# Side-chain changes in a minibinder against a fern ACT domain protein

The target was an ACT domain-containing protein from Ceratopteris richardii, possibly a single domain of it: MNGHHGAAMPDDAQGRADYPVVEVTSMANRTWRVKIMCGTRPRMLQSLIEGIENAGLLLNHVDVSVREEIINLYVVGSLQDGDGIATTIEAATFRESLLQIIHNEMAI

The starting design was a 90-residue minibinder: MLTIEEYKEAFIKFLFHGAEDEEDVKDISGMTLNDKGILFLIALINTQKGLQHIVMIYTYNPETDEHRLIIVGATKTKEEAEKILEKAKQ

This is the structural model for those sequences.
């Protein structure tokens, strides 16, 4: 069963990298909710916060906890809106950018 | 029960190992610990928007090794941050 049912791979045998969960949710009034669960690295939180701000969000609320080397990050942010409406977010692109940040930090 | 110095040490480790670069944090002030183990403080941080006084609530549970940080406000002046900090303590 070596190559097909790895006996060295029980269902609960997880590395810390098994937790890149990124949820981005559009809300009313150009408000976005971001939930991230991932492993910790020295610059992980800084890089994620920068990535959210780089998407154009003004951060209204930040709540982060770290336990057992797992980060839970919850952010509510609003797109700054001018009368000239220039900034949009595509959810799939935003989610992938945050996942890419996580993958980059985990590789270091 | 941890002392305020032990909570401060936990906060500093958390801040510099996950949240901010050491060179961007210019000052930490207003630090008080209440009887519920909640640490209140103001950090002066060089952000993408420039220097900000960031009002923070921090808790640490030594039994679970859980750190939690909530940012309750970011202001351009220390005086505004101190007002927000005092409201947060209520």
């Amino acid at each position: 069963m070596n190559g097909h049912h790895g006996a060295a791979m029980p269902d609960d045998a997880q590395g810390r990298a098994d937790y890149p969960v990124v949820e981005v949710t559009s809300m009313a009034n150009r408000t976005w909710r971001v939930k991230i669960m991932c492993g910790t690295r020295p610059r992980m939180l800084q890089s994620l916060i920068e990535g959210i701000e780089n998407a154009g969000l003004l951060l209204n609320h930040v709540d982060v906890s770290v336990r057992e080397e797992i980060i839970n990050l919850y952010v509510v942010g609003s797109l700054q809106d001018g009368d000239g409406i220039a900034t949009t977010i595509e959810a799939a692109t935003f989610r992938e950018s945050l996942l890419q940040i996580i993958h980059n930090e985990m590789a270091i | 029960m941890l002392t305020i110095e032990e909570y401060k040490e936990a906060f500093i480790k958390f801040l510099f190992h996950g949240a901010e670069d050491e060179e961007d944090v210019k000052d930490i002030s207003g630090m008080t610990l209440n009887d519920k183990g909640i640490l209140f403080l103001i950090a002066l941080i060089n952000t993408q928007k420039g220097l900000q006084h960031i009002v923070m609530i921090y808790t640490y549970n030594p039994e679970t090794d859980e750190h939690r940080l909530i940012i309750v406000g970011a202001t351009k002046t220390k005086e505004e941050a101190e007002k927000i900090l005092e409201k947060a303590k209520q």

The site had two main parts. In one, binder strand 5 paired with a target strand, with binder His67, Leu69 and Ile71 making backbone hydrogen bonds to target Val66, Val64 and Val62. In the other, binder helix 1 and the following loop met target Arg43, Leu45 and Gln46, around the start of a target helix.

All structures and outcomes here came from computational prediction, and none was measured in an experiment. Each mutant was built on the best design so far, called the template.

## Asp21→Leu/Arg68→Lys

Binder Asp21, in a loop, formed a salt bridge with target Arg43 and a hydrogen bond to Gln46. Binder Arg68, on strand 5, paired with the charge of target Asp63 and lay against Ser65. The mutant was a far poorer predicted binder and could not be placed confidently on the target. Leucine cannot replace aspartate's polar contacts, and lysine has less reach than arginine, so either change may have been responsible.

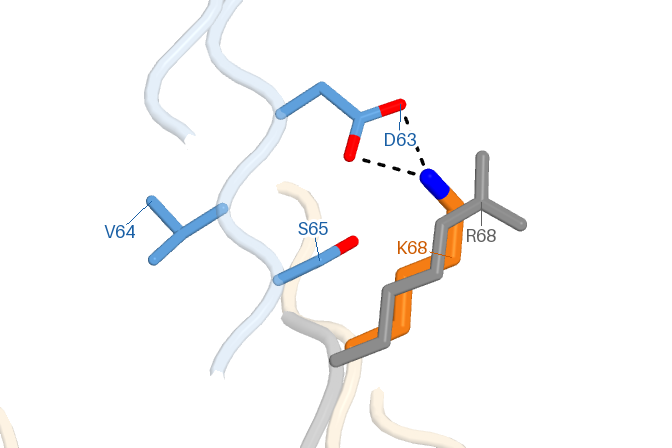
Binder Arg68→Lys beside target Asp63, Val64 and Ser65, with the old side chain in gray, the new one in orange and target residues in blue. Dashes in these pictures mark polar contacts in a single prediction; the text counts only contacts that most of the models share.

## Gln48→Arg

Binder loop residue Gln48 only grazed Glu50, Glu53 and Asn54 on the target helix. Arginine gave a comparable predicted binder, and the template stayed. The new side chain rested on Glu50 and hydrogen-bonded to Asn54, contacts that perhaps only offset the cost of ordering a long, flexible residue.

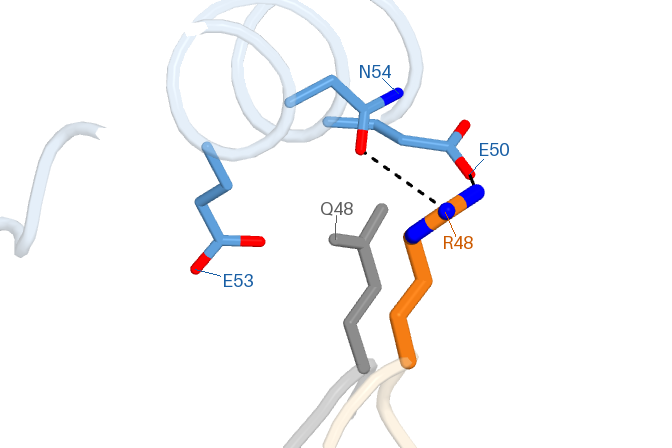
Binder Gln48→Arg with target Glu50, Glu53 and Asn54.

## Phe16→Leu/Glu66→Asp

In the binder, Phe16 on helix 1 had no steady target contact, while Glu66 on strand 5 leaned on target Arg67. This pair made a poorer predicted binder and was dropped. Asp66 gained a salt bridge with Arg67, but binder Thr64 lost its packing there. The shorter acid may have shifted the local fit, or Leu16 may have supported the fold less well.

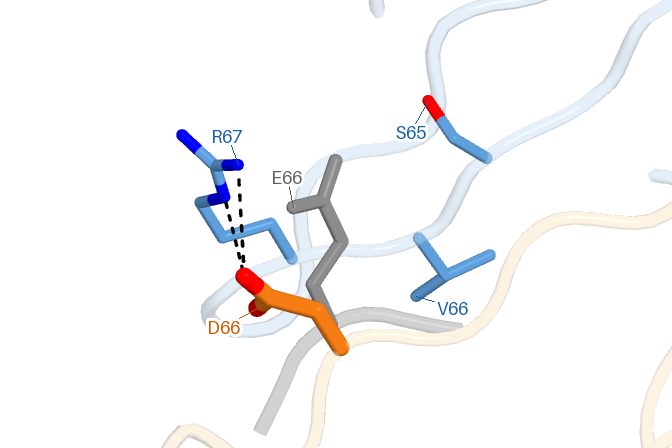
Binder Glu66→Asp near target Ser65, Val66 and Arg67.

## Glu66→Lys/Ile71→Thr

Binder Glu66 touched target Arg67, and binder Ile71 met target Val62 through both backbone and side chain. The result was a much poorer predicted binder, with no reliable docking arrangement. Lysine could repel Arg67, and threonine offers Val62 less hydrophobic surface, but the two effects were not separated.

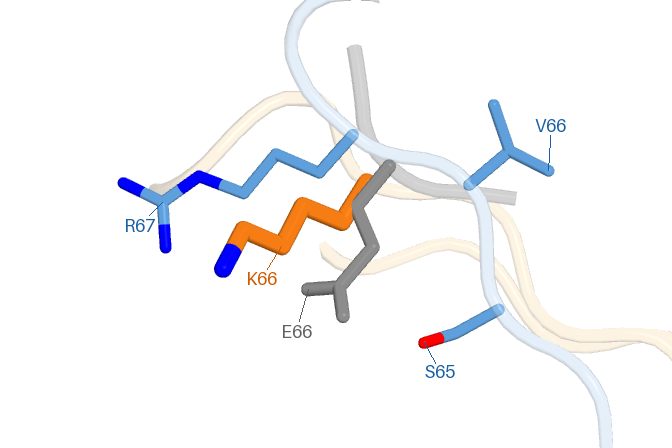
Binder Glu66→Lys, laid onto the earlier design's pose, with target Ser65, Val66 and Arg67.

## Gln48→Asp/His67→Gln

Binder Gln48 brushed target Glu50, Glu53 and Asn54, while binder His67 shared a backbone hydrogen bond with target Val66. Changing both produced a far poorer predicted binder whose position was uncertain. Aspartate may have been repelled by the glutamates, or losing histidine may have unsettled the strand.

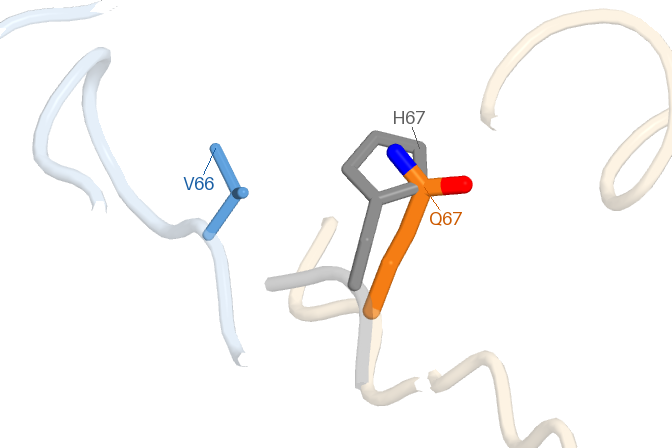
Binder His67→Gln next to target Val66.

## Phe16→Tyr

Binder Phe16, on helix 1, made no lasting contact with the target. The mutant was neither a better nor a poorer predicted binder and was not kept. Tyrosine also stayed off the interface, which probably explains why its hydroxyl mattered little.

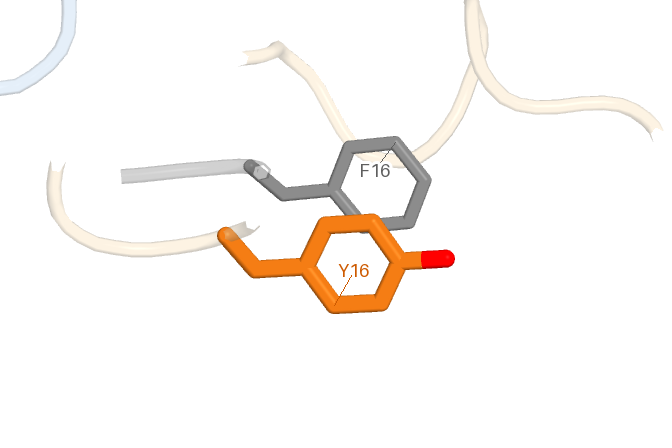
Binder Phe16→Tyr, with no target residue close enough to draw.

## His17→Asn/Gly18→Glu

At the end of binder helix 1, His17 lightly touched target Arg41 and Pro42, and Gly18 made a backbone hydrogen bond with target Leu45. This mutant was a better predicted binder and became the template. Asn17 only grazed Pro42, while Glu18 traded the Leu45 bond for a hydrogen bond to target Thr40. That bond may have helped, as might replacing a flexible glycine in a helix, though neither change was tested alone.

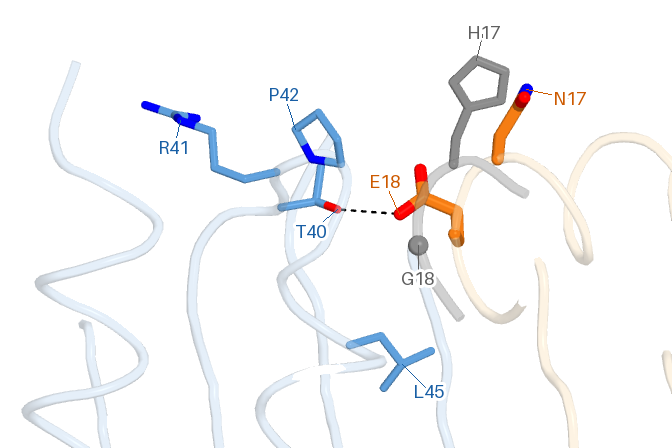
Binder His17→Asn/Gly18→Glu with target Thr40, Arg41, Pro42 and Leu45.

## Phe14→Tyr/Ala19→Lys

In the new template, Phe14 on helix 1 sat against target Val66, and loop residue Ala19 skimmed target Leu45 and Gln46. A far poorer predicted binder resulted, without a dependable model of the complex. Both changes brought polar groups toward hydrophobic target residues, a plausible cause.

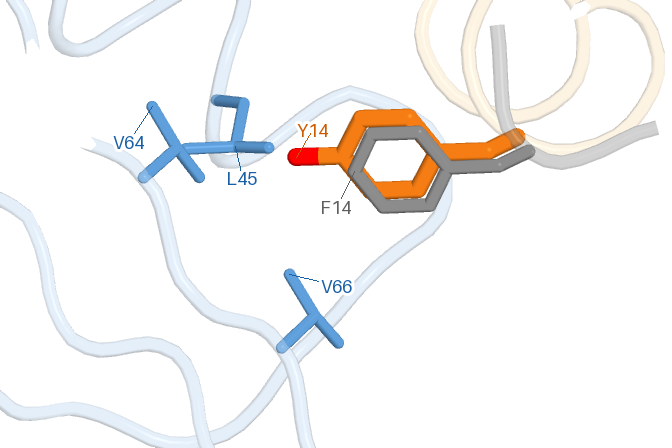
Binder Phe14→Tyr among target Leu45, Val64 and Val66.

## Phe14→Tyr

Here binder Phe14, the partner of target Val66, was changed alone. It too gave a far poorer predicted binder with no trustworthy placement, so tyrosine was sufficient for the loss. The hydroxyl tolerated at binder position 16 probably lacked room or a hydrogen-bond partner at position 14.

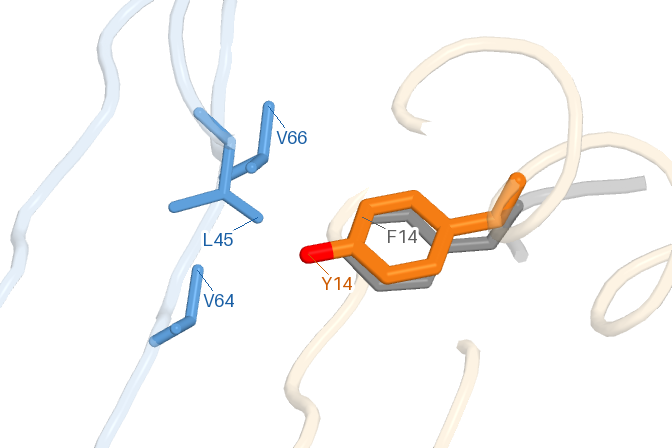
Binder Phe14→Tyr with target Leu45, Val64 and Val66.

## Leu15→Met

Binder Leu15, also on helix 1, had no consistent target contact. Methionine made an essentially equivalent predicted binder, leaving the template unchanged. It gained no contact and presumably filled a similar hydrophobic role.

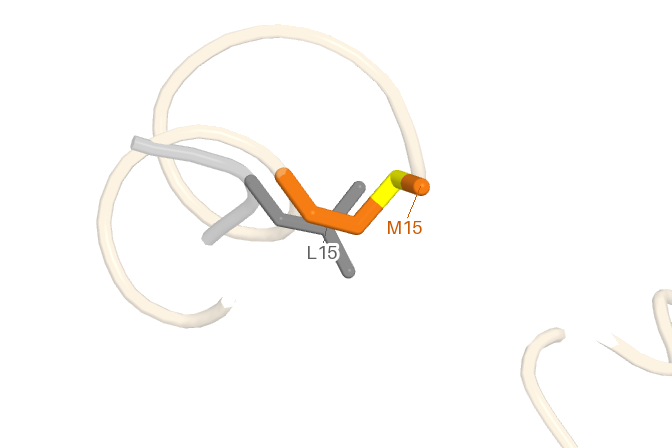
Binder Leu15→Met, with no target residue within drawing range.

## Phe14→Tyr/Leu15→Met

Of these binder neighbors, Phe14 touched target Val66 and Leu15 had no regular target partner. Together the changes yielded a much poorer predicted binder that could not be docked with confidence. Methionine evidently did not compensate for the tyrosine.

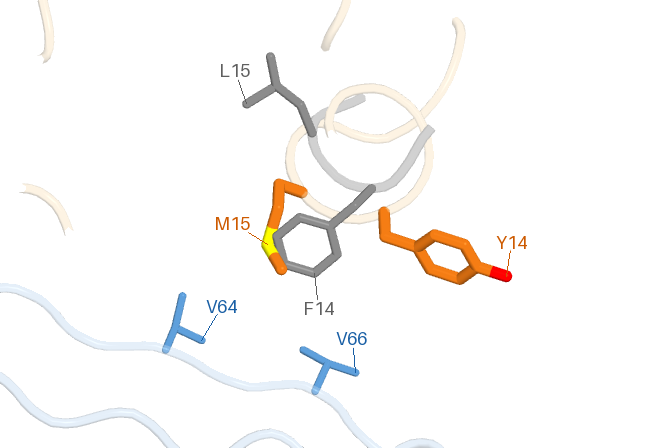
Binder Phe14→Tyr/Leu15→Met, laid onto the earlier design's pose, with target Val64 and Val66.

## Phe14→Tyr/Glu22→Lys

Binder Phe14 rested on target Val66, whereas binder Glu22 lay in a loop without steady target contact. The mutant was again a far poorer predicted binder, its placement unresolved. Tyrosine alone could account for that, so the charge reversal could not be judged.

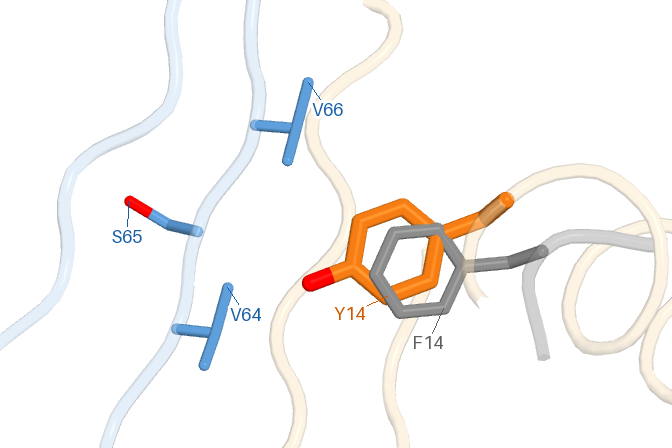
Binder Phe14→Tyr beside target Val64, Ser65 and Val66.

## Leu69→Lys

Binder Leu69, on strand 5, made a backbone hydrogen bond with target Val64, against which it had also packed in the starting design. With lysine, the design was a far poorer predicted binder and had no convincing bound position. Lysine can make the same backbone bond, so the likely problem was a charge in hydrophobic surroundings.

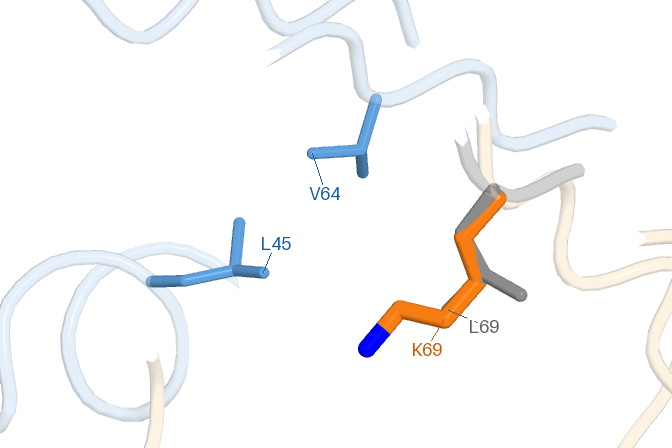
Binder Leu69→Lys near target Leu45 and Val64.

## Gly30→Asn

Binder Gly30 sat in a loop with no stable target contact. Asparagine made a better predicted binder and was carried forward. Asn30 did not engage the target either, so the contacts do not explain the gain, though a steadier loop is one possibility.

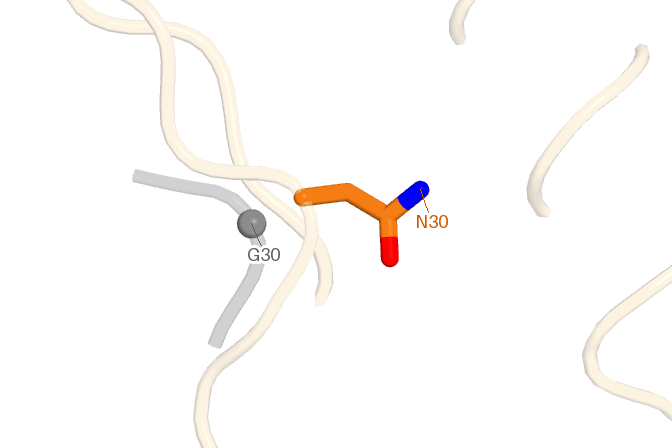
Binder Gly30→Asn, with no target residue near enough to show.

## Phe14→Leu/Ile70→Ser

Binder Phe14 lay against target Val66, and binder Ile70, on strand 5, against target Asp63. The mutant was a much poorer predicted binder and was discarded. Yet Leu14 still touched Val66, Ser70 hydrogen-bonded to Asp63, and binder Glu66 gained a hydrogen bond to target Ser65. Lost hydrophobic bulk at either position, or serine's weaker preference for strands, may have outweighed those bonds.

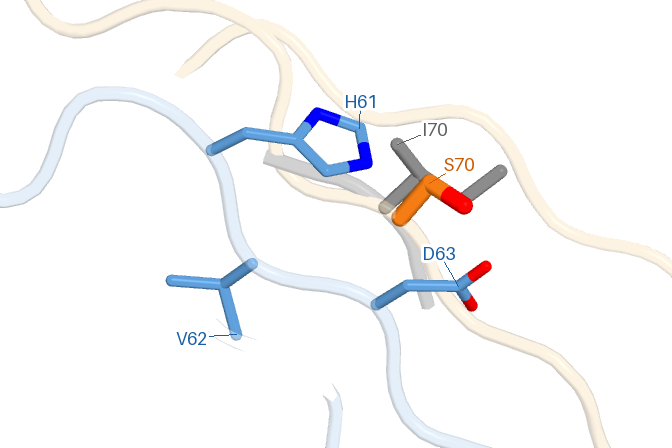
Binder Ile70→Ser with target His61, Val62 and Asp63.

## Glu18→Gln/Ala19→Leu

Binder Glu18 hydrogen-bonded to target Thr40, and binder Ala19 scarcely reached target Leu45 and Gln46. The pair gave a better predicted binder, which became the template.

Gln18 gave up Thr40, settled against Leu45, hydrogen-bonded to that residue's backbone and made a backbone-to-backbone bond with Gln46. Leu19 packed against Gln46. Nearby, binder Asn17 gained a backbone bond with target Arg43, while binder Glu20 leaned on Arg43 and made a backbone hydrogen bond to Gln46. The neutral amide and larger hydrophobe probably reseated the whole segment, although their separate contributions are unknown.

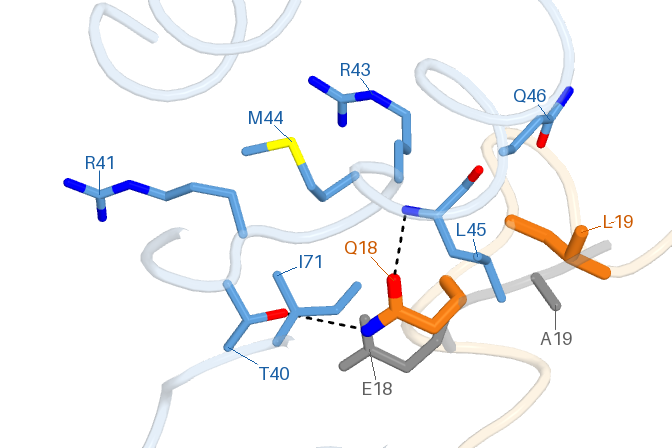
Binder Glu18→Gln/Ala19→Leu with target Thr40, Arg41, Arg43, Met44, Leu45, Gln46 and Ile71.

## The final design: His17→Asn/Gly18→Gln/Ala19→Leu/Gly30→Asn

That last template was the best overall: MLTIEEYKEAFIKFLFNQLEDEEDVKDISNMTLNDKGILFLIALINTQKGLQHIVMIYTYNPETDEHRLIIVGATKTKEEAEKILEKAKQ

It was a far better predicted binder than the starting design, with a confidently modelled interface.

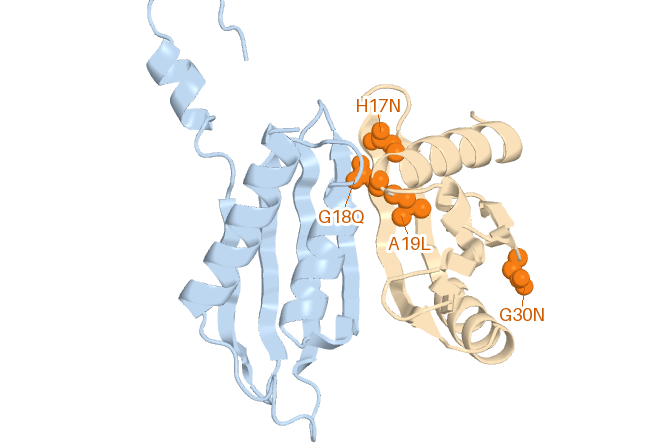
The final complex, with the target in pale blue, the binder in pale orange and side chains that differ from the start as orange spheres.

## What this target wants

The predictions favor a binder strand paired with target Val62, Val64 and Val66, with hydrophobic side chains at binder positions 69 and 71 and phenylalanine at 14. The final model also kept binder Arg68 and Ile70 against target Asp63, and binder Thr64 and Glu66 against target Arg67. On the target helix, binder Gln48 engaged Glu50, Glu53 and Asn54, and binder Lys49 formed a salt bridge with Glu53.

Around target Arg43, Leu45 and Gln46, the favored binder combination is Asn17, Gln18 and Leu19, which joins backbone hydrogen bonding to side-chain packing. Binder Asn30 is also favored, despite making no steady contact.

The clearest things to avoid in the binder are tyrosine at 14 and lysine at 69. Less certainly, because those changes came in pairs, the predictions disfavor small polar residues at 70 or 71, like charges facing across the interface, and disturbing the salt bridges of binder Asp21 and Arg68.